The target is bacterial DNA polymerase subunit beta.

Target sequence: MSRTFRDLSEEEIKKYREALVKREKERKKAVERRFHKAWDLVRKMSKILHEKYHAKEVIVFGSMIDLSCFNEWSDIDIAIVGIPDDLYFKAVAEILSMSEDFDIDIVDVESCSESLKKVIMEKGIRI

Starting minibinder: SYSRLIALVKTSGQAPREEILRLIREIEALIEEYQKQGPSEQLEYAIRALELKKRQLERKARR

Predicted complex (target, then binder):
């Protein structure tokens, strides 16, 4: 094995590692932008739910709580309290139609499992 | 009041594909049931919400 071939191999490995680091940095920046976009959107959703649909509470939970838990496929997870029954499906249809960029999960706190309700109430962020 | 099934159709980003497909089938059955009940504003919104959720789940199943 020649020293020339070995030197090129080491330089090629270093260049490859630098490209991987750059790609990972770019990916992390994209995830952070997506996280902020998700928060901007859910604040708009919350305003609609409170003002138009009379929600008593809107609670964000799941991976949106913490950027370190958030990734390219993360959902918007929101929980709702107190929307009148005759407005509920209209509200859900409107919120689900607001974005194709995010999968949106909507939970009615009064109807969900006790284990999920506990997570929402203990870890969720009211908005 | 109508069932709040869609409010309880929560999936994690990590849900098994089989669970996603089961939820899609449940949504399809509920849409068909609502369509048989005849038109009303509430049923139209419920069907629209279910169709939007089904589209989300179909995208998850392809990932």
């Amino acid at each position: 094995m020649s020293r020339t071939f070995r030197d090129l191999s080491e330089e090629e490995i270093k260049k490859y590692r630098e490209a991987l680091v750059k790609r990972e940095k770019e990916r992390k920046k994209a995830v952070e932008r997506r996280f902020h976009k998700a928060w901007d959107l859910v604040r708009k959703m919350s305003k609609i739910l409170h003002e138009k649909y009379h929600a008593k509470e809107v609670i964000v939970f799941g991976s949106m709580i913490d950027l370190s838990c958030f990734n390219e496929w993360s959902d918007i997870d929101i929980a709702i309290v107190g929307i009148p029954d005759d407005l509920y499906f209209k509200a859900v249809a409107e919120i689900l139609s607001m974005s194709e960029d995010f999968d949106i999960d909507i939970v009615d706190v009064e109807s969900c499992s006790e284990s999920l309700k506990k997570v929402i109430m203990e870890k969720g962020i009211r908005i | 009041s109508y069932s709040r099934l869609i409010a309880l159709v929560k999936t994690s980003g990590q849900a098994p594909r089989e669970e996603i497909l089961r939820l899609i089938r449940e949504i399809e059955a509920l849409i068909e049931e609502y369509q048989k009940q005849g038109p009303s504003e509430q049923l139209e919104y419920a069907i629209r919400a279910l169709e939007l959720k089904k589209r989300q789940l179909e995208r998850k199943a392809r990932r």

All structures and outcomes described here were computed, and none rests on a measurement.

## Design 1

Y45D/L52R was strongly disfavored by the calculation relative to the starting sequence, the first working design. In binder helix 3, Y45 had rested against target F89 and K90, and L52 against target A93, L96 and S97. No reliable complex emerged, perhaps because charges suit this largely nonpolar surface poorly.

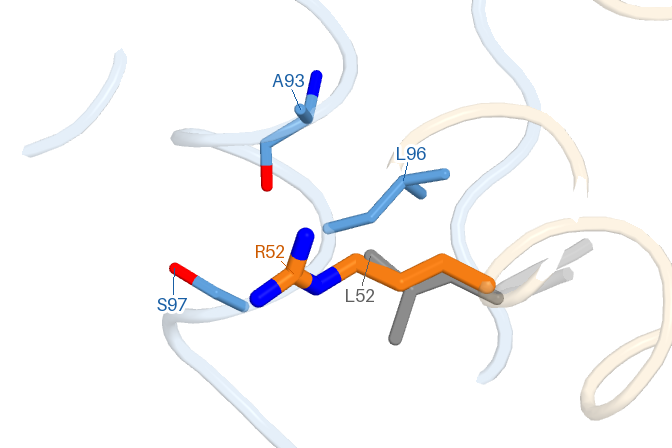
L52R, with the old side chain gray, the new one orange, and target A93, L96 and S97 blue. The close-ups each come from a single predicted structure, whose polar contacts are dashed; the text follows the consensus of the predictions, so the two can differ.

## Design 2

Y2W/Y45E was expected to give a much weaker binder. E45 still touched target F89 and formed a salt bridge with K90, but binder Q42 lost target D86. Binder position 2 went from grazing F89 to having no consistent partner. The new charge pair apparently could not offset the other changes.

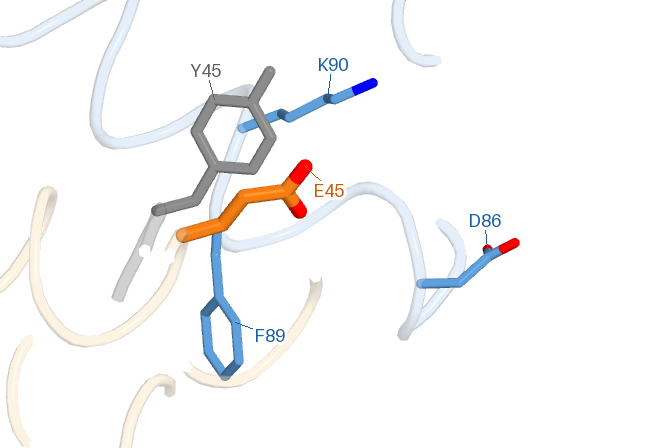
Y45E beside target D86, F89 and K90.

## Design 3

The calculation strongly disfavored R4E/T11E. Binder R4 had paired with target D85 and D108, touched Y88 and hydrogen-bonded to the I83 backbone. Glutamate kept none of this, plausibly through charge repulsion, although binder E11 gained a hydrogen bond to target S113.

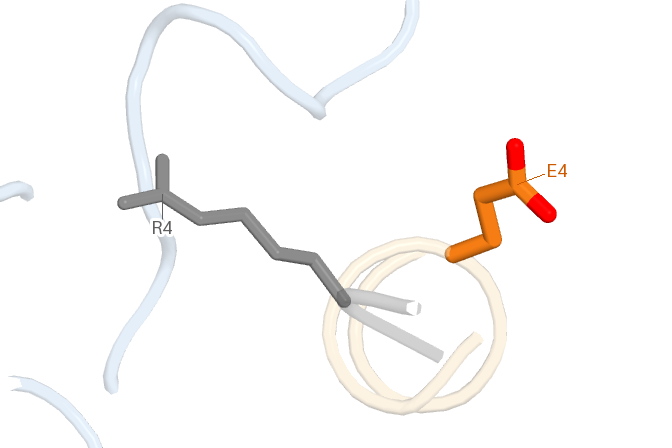
R4E, with the old binder superimposed on the new pose.

## Design 4

A weaker binder was expected from A7L/Y45T. Position 7 exchanged target Y88 for F89 and V92, while T45 retained target F89 and K90. Contacts with target D86 and S97 disappeared, suggesting that the altered side-chain sizes disturbed the seating of binder helix 3.

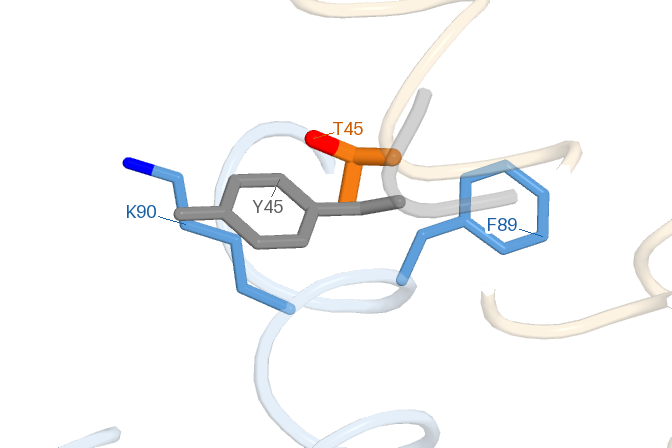
Y45T beside target F89 and K90.

## Design 5

I6G/L8F left predicted binding about the same. Glycine gave up isoleucine's contacts with target F89 and V92, while position 8 moved from target S111 and C112 to V92. The new ring may have replaced some lost packing. Neither edit was kept.

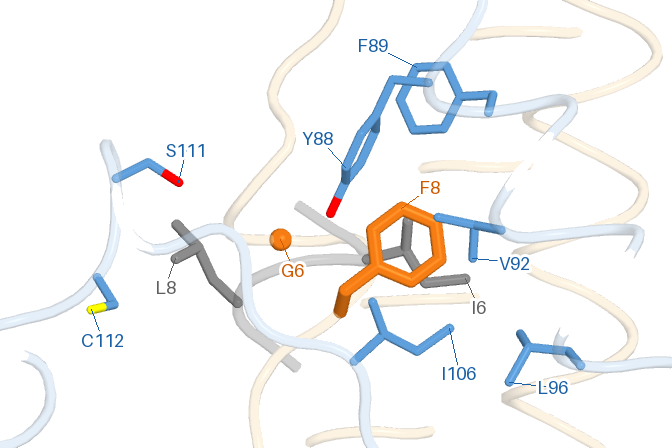
I6G/L8F with target F89, V92, S111 and C112.

## Design 6

I6G/Q42E was disfavored by the calculation. Position 6 again lost its packing, this time with no added ring that might compensate. Binder position 42 traded its hydrogen bond to the target D86 backbone for contact with F89, and binder R59 lost its salt bridge to target D103.

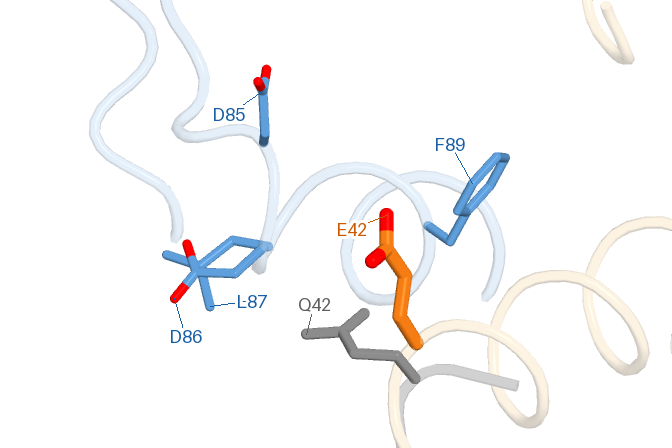
Q42E near target D85, D86, L87 and F89.

## Design 7

With Y45F/A46S, the binder was expected to be much weaker. Both positions still touched target F89, and F45 retained target K90, so local contacts did not explain the result. Farther away, binder R4 lost target D85, Y88 and its salt bridge to D108.

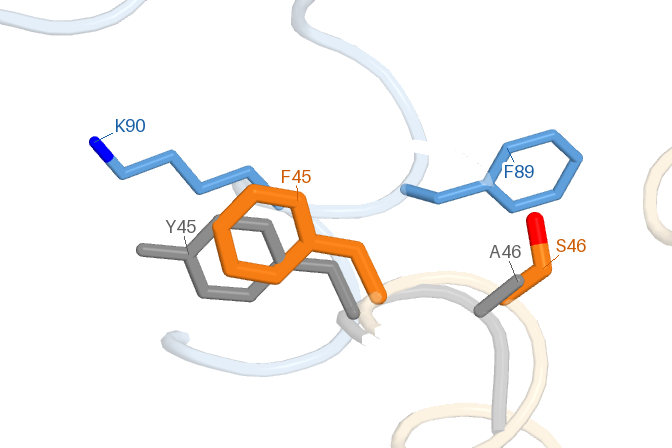
Y45F/A46S beside target F89 and K90.

## Design 8

Y45F/Q56N was heavily disfavored by the calculation. F45 kept tyrosine's partners. Binder Q56 had lain against target D103 and I104 and hydrogen-bonded to the I104 backbone, whereas asparagine, one methylene shorter, scarcely reached them. The binder shifted, and its R4 salt bridges broke.

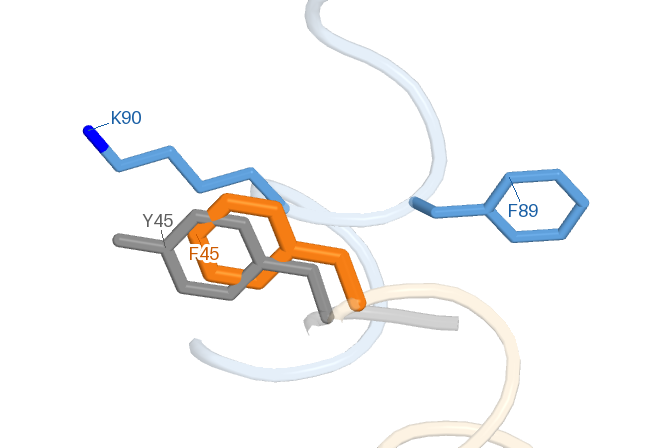
Y45F with target F89 and K90.

## Design 9

A much weaker binder was expected from R4W/A46S. S46 stayed against target F89, but tryptophan, lacking arginine's charge, found no lasting partner. The binder moved, and its Q42 lost the hydrogen bond to target D86. R4 may have anchored the starting arrangement.

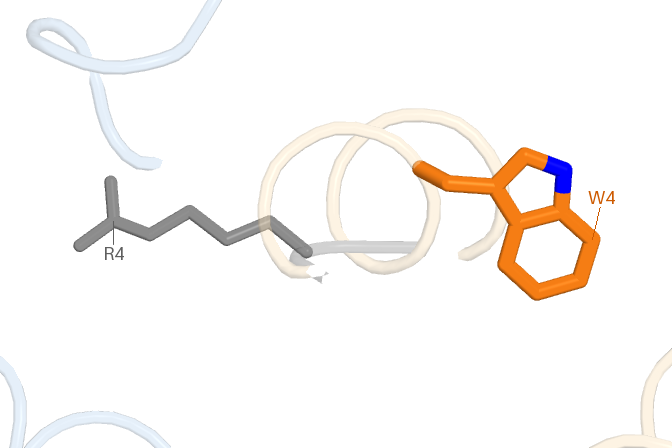
R4W, with the old binder overlaid on the new pose.

## Design 10

The calculation strongly disfavored Y45F/Q56Y. No dependable pose was available to show the new contacts. Position 45 lost only a hydroxyl, while a bulky ring at 56 may have been unable to reproduce glutamine's hydrogen bond to the target I104 backbone.

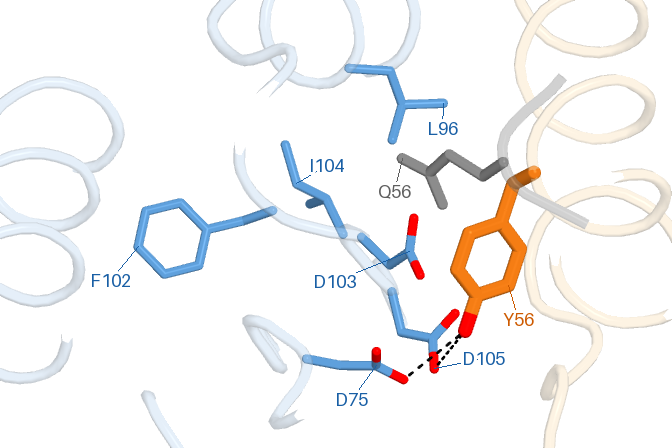
Q56Y among target L96, D103, I104 and D105.

## Design 11

R4K/R48P was expected to make a far weaker binder. The complex could not be modelled with confidence. Lysine preserved the charge that had faced target D85 and D108, though not arginine's hydrogen-bonding geometry. Proline replaced a residue touching target A93 and may have distorted binder helix 3.

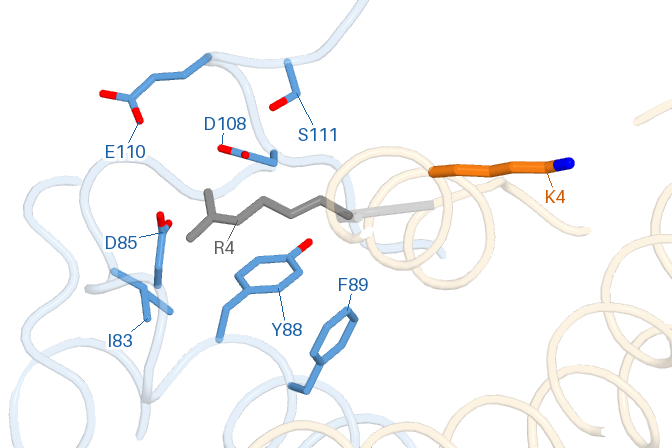
R4K laid onto the earlier pose, near target I83, D85, Y88 and D108.

## Design 12

L52A/K53Q was sharply disfavored by the calculation. Alanine shortened the side chain that had covered target A93, L96 and S97, and glutamine removed the charge paired with target D105. Either loss could have mattered, but the binder's placement was too uncertain to interpret.

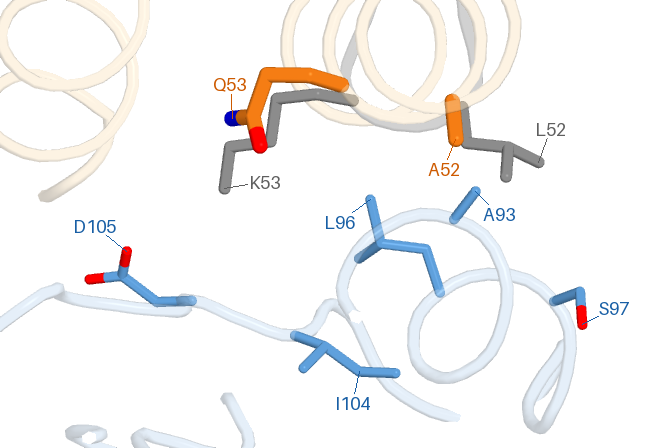
L52A/K53Q with target A93, L96, S97, I104 and D105.

## Design 13

Y2H/K10A was favored by the calculation and became the working design. H2 settled against target F89, which tyrosine had only grazed. K10 had touched target F61 and formed salt bridges with D77 and D105; A10 instead touched target V107 and made a backbone-to-backbone hydrogen bond with I106.

Binder V9 also bonded to that backbone and met target V92, while binder L5 reached target F89. Binder R4 lost its salt bridges. The smaller residue at 10 may have let helix 1 approach the target strand, although the two edits were not tested separately.

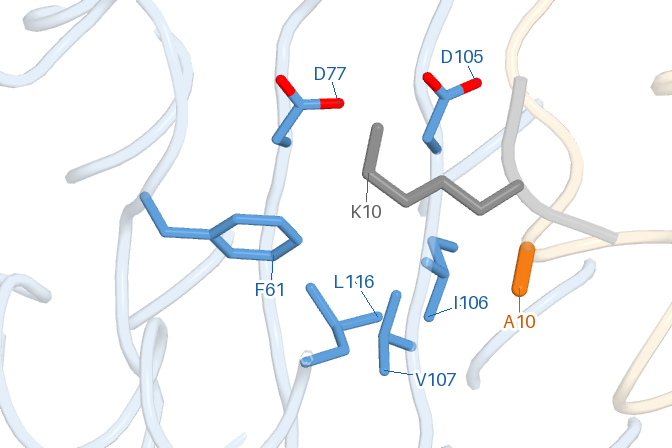
K10A with target F61, D77, D105, I106 and V107.

## Design 14

Adding I6K/T11A was expected to give a stronger binder, and both edits were kept. I6 had by now come to lie against target Y88. Lysine preserved that contact, added F89 and formed salt bridges with target D85 and D108, the former partners of binder R4. Its hydrocarbon stem and charged tip plausibly suited this aromatic and acidic patch. Position 11 only brushed target D105 before and after.

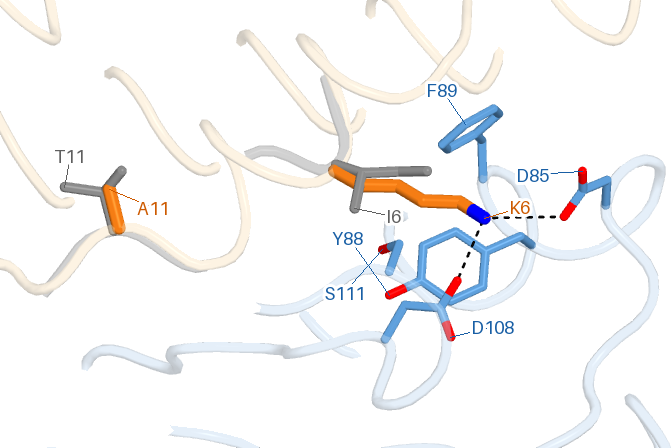
I6K/T11A with target D85, Y88, F89 and D108.

## Design 15

The calculation favored L5F/Q14H, which joined the working design. Where leucine had touched only target F89, phenylalanine spanned Y88, F89 and V92, probably covering more nonpolar surface. H14 kept the hydrogen bond to the target W73 backbone and added packing on that residue, but lost the bond to D75. Binder Q42 bonded to target D86, while binder R48 and L52 left target A93.

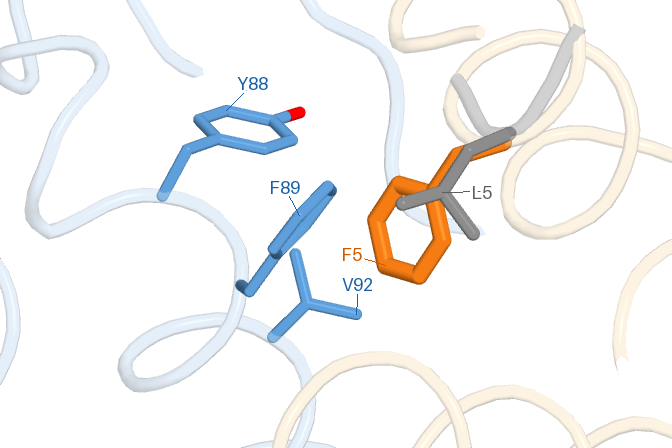
L5F beside target Y88, F89 and V92.

## Design 16

F5E/A10F was expected to yield a much weaker binder than the working design. E5 retained only target F89. F10 spread across target D105, I106, V107 and L116, but binder positions 9 and 10 both lost their backbone bonds to I106. Bulk at 10 may have held the chains apart, and charge at 5 probably suited the nonpolar patch poorly.

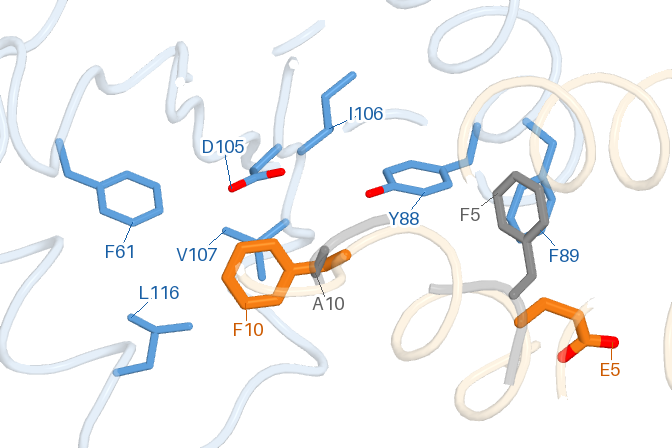
F5E/A10F with target Y88, F89, D105, I106, V107 and L116.

## Design 17

H2F/A49L was strongly disfavored by the calculation. F2 added target D85 to its F89 contact. A49 had sat against target V92 and A93, whereas leucine reached F89, V92 and L96. Binder F5 and V9 lost V92, and V9 lost its bond to target I106, suggesting that leucine crowded out helix 1.

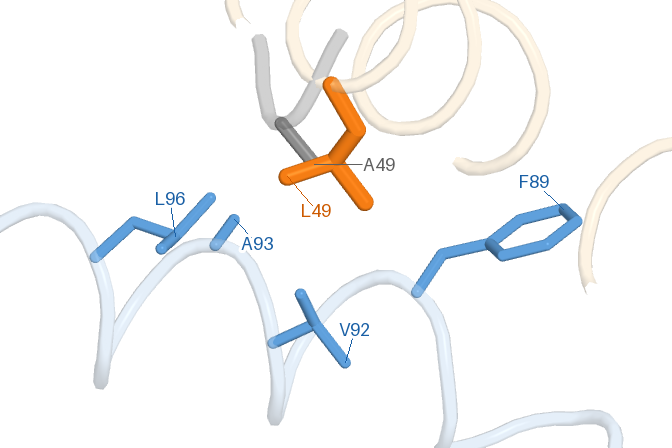
A49L among target F89, V92, A93 and L96.

## Design 18

The calculation was essentially indifferent to H14Q/Y45F, so the working design stood. Q14 kept the bond to the target W73 backbone and exchanged packing there for a hydrogen bond to D75. F45 retained target F89 and K90. Unless the edits offset each other, neither the histidine ring nor the tyrosine hydroxyl mattered much here.

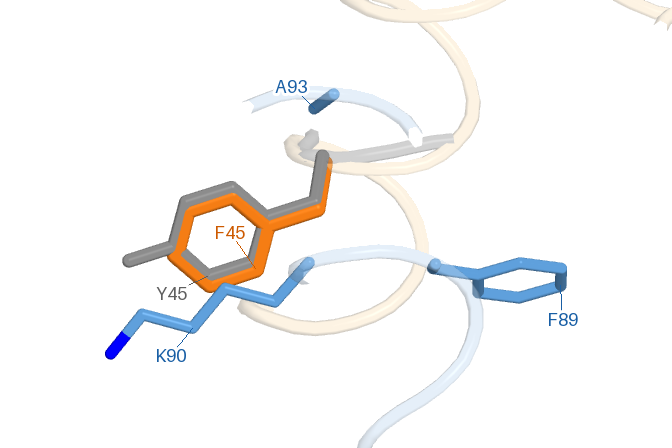
Y45F near target F89, K90 and A93.

## What the predictions favor

Design 15 was the best overall. It carried Y2H/L5F/I6K/K10A/T11A/Q14H, had a confidently modelled interface and was expected to be a much stronger binder than the start.

Final sequence: SHSRFKALVAASGHAPREEILRLIREIEALIEEYQKQGPSEQLEYAIRALELKKRQLERKARR

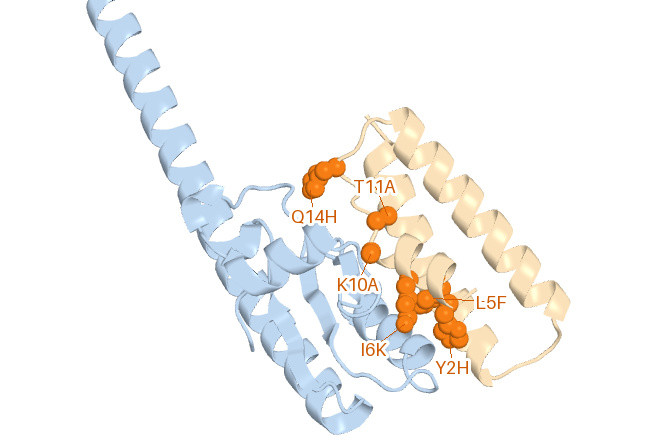
The final complex, with the target pale blue, the binder pale orange and side chains differing from the start as orange spheres.

Because edits came in pairs, individual roles remain inferences. In binder helix 1, the predictions favored an aromatic residue at 5 against target Y88, F89 and V92, and a long, positive side chain at 6 near target D108. They also favored a small residue at 10, with the backbone at 9 and 10 bonding to target I106. In the following loop, either histidine or glutamine at 14 could bond to target W73.

In binder helix 3, the favored pattern was an aromatic ring at 45, alanines at 46 and 49, and leucine at 52, laid along the target helix from F89 to S97. Glutamines at 42 and 56 bonded to the target backbone at D86 and I104, while binder K53, R59 and K60 met target D105, D103 and D75.

The changes to avoid, as far as these predictions go, were acidic residues at 5 or 45, bulk at 10 or 49, a charged or shortened side chain at 52, proline within helix 3, and a shorter or bulkier replacement for Q56. Extra side-chain contact was disfavored when it came with the loss of backbone hydrogen bonds to target I106.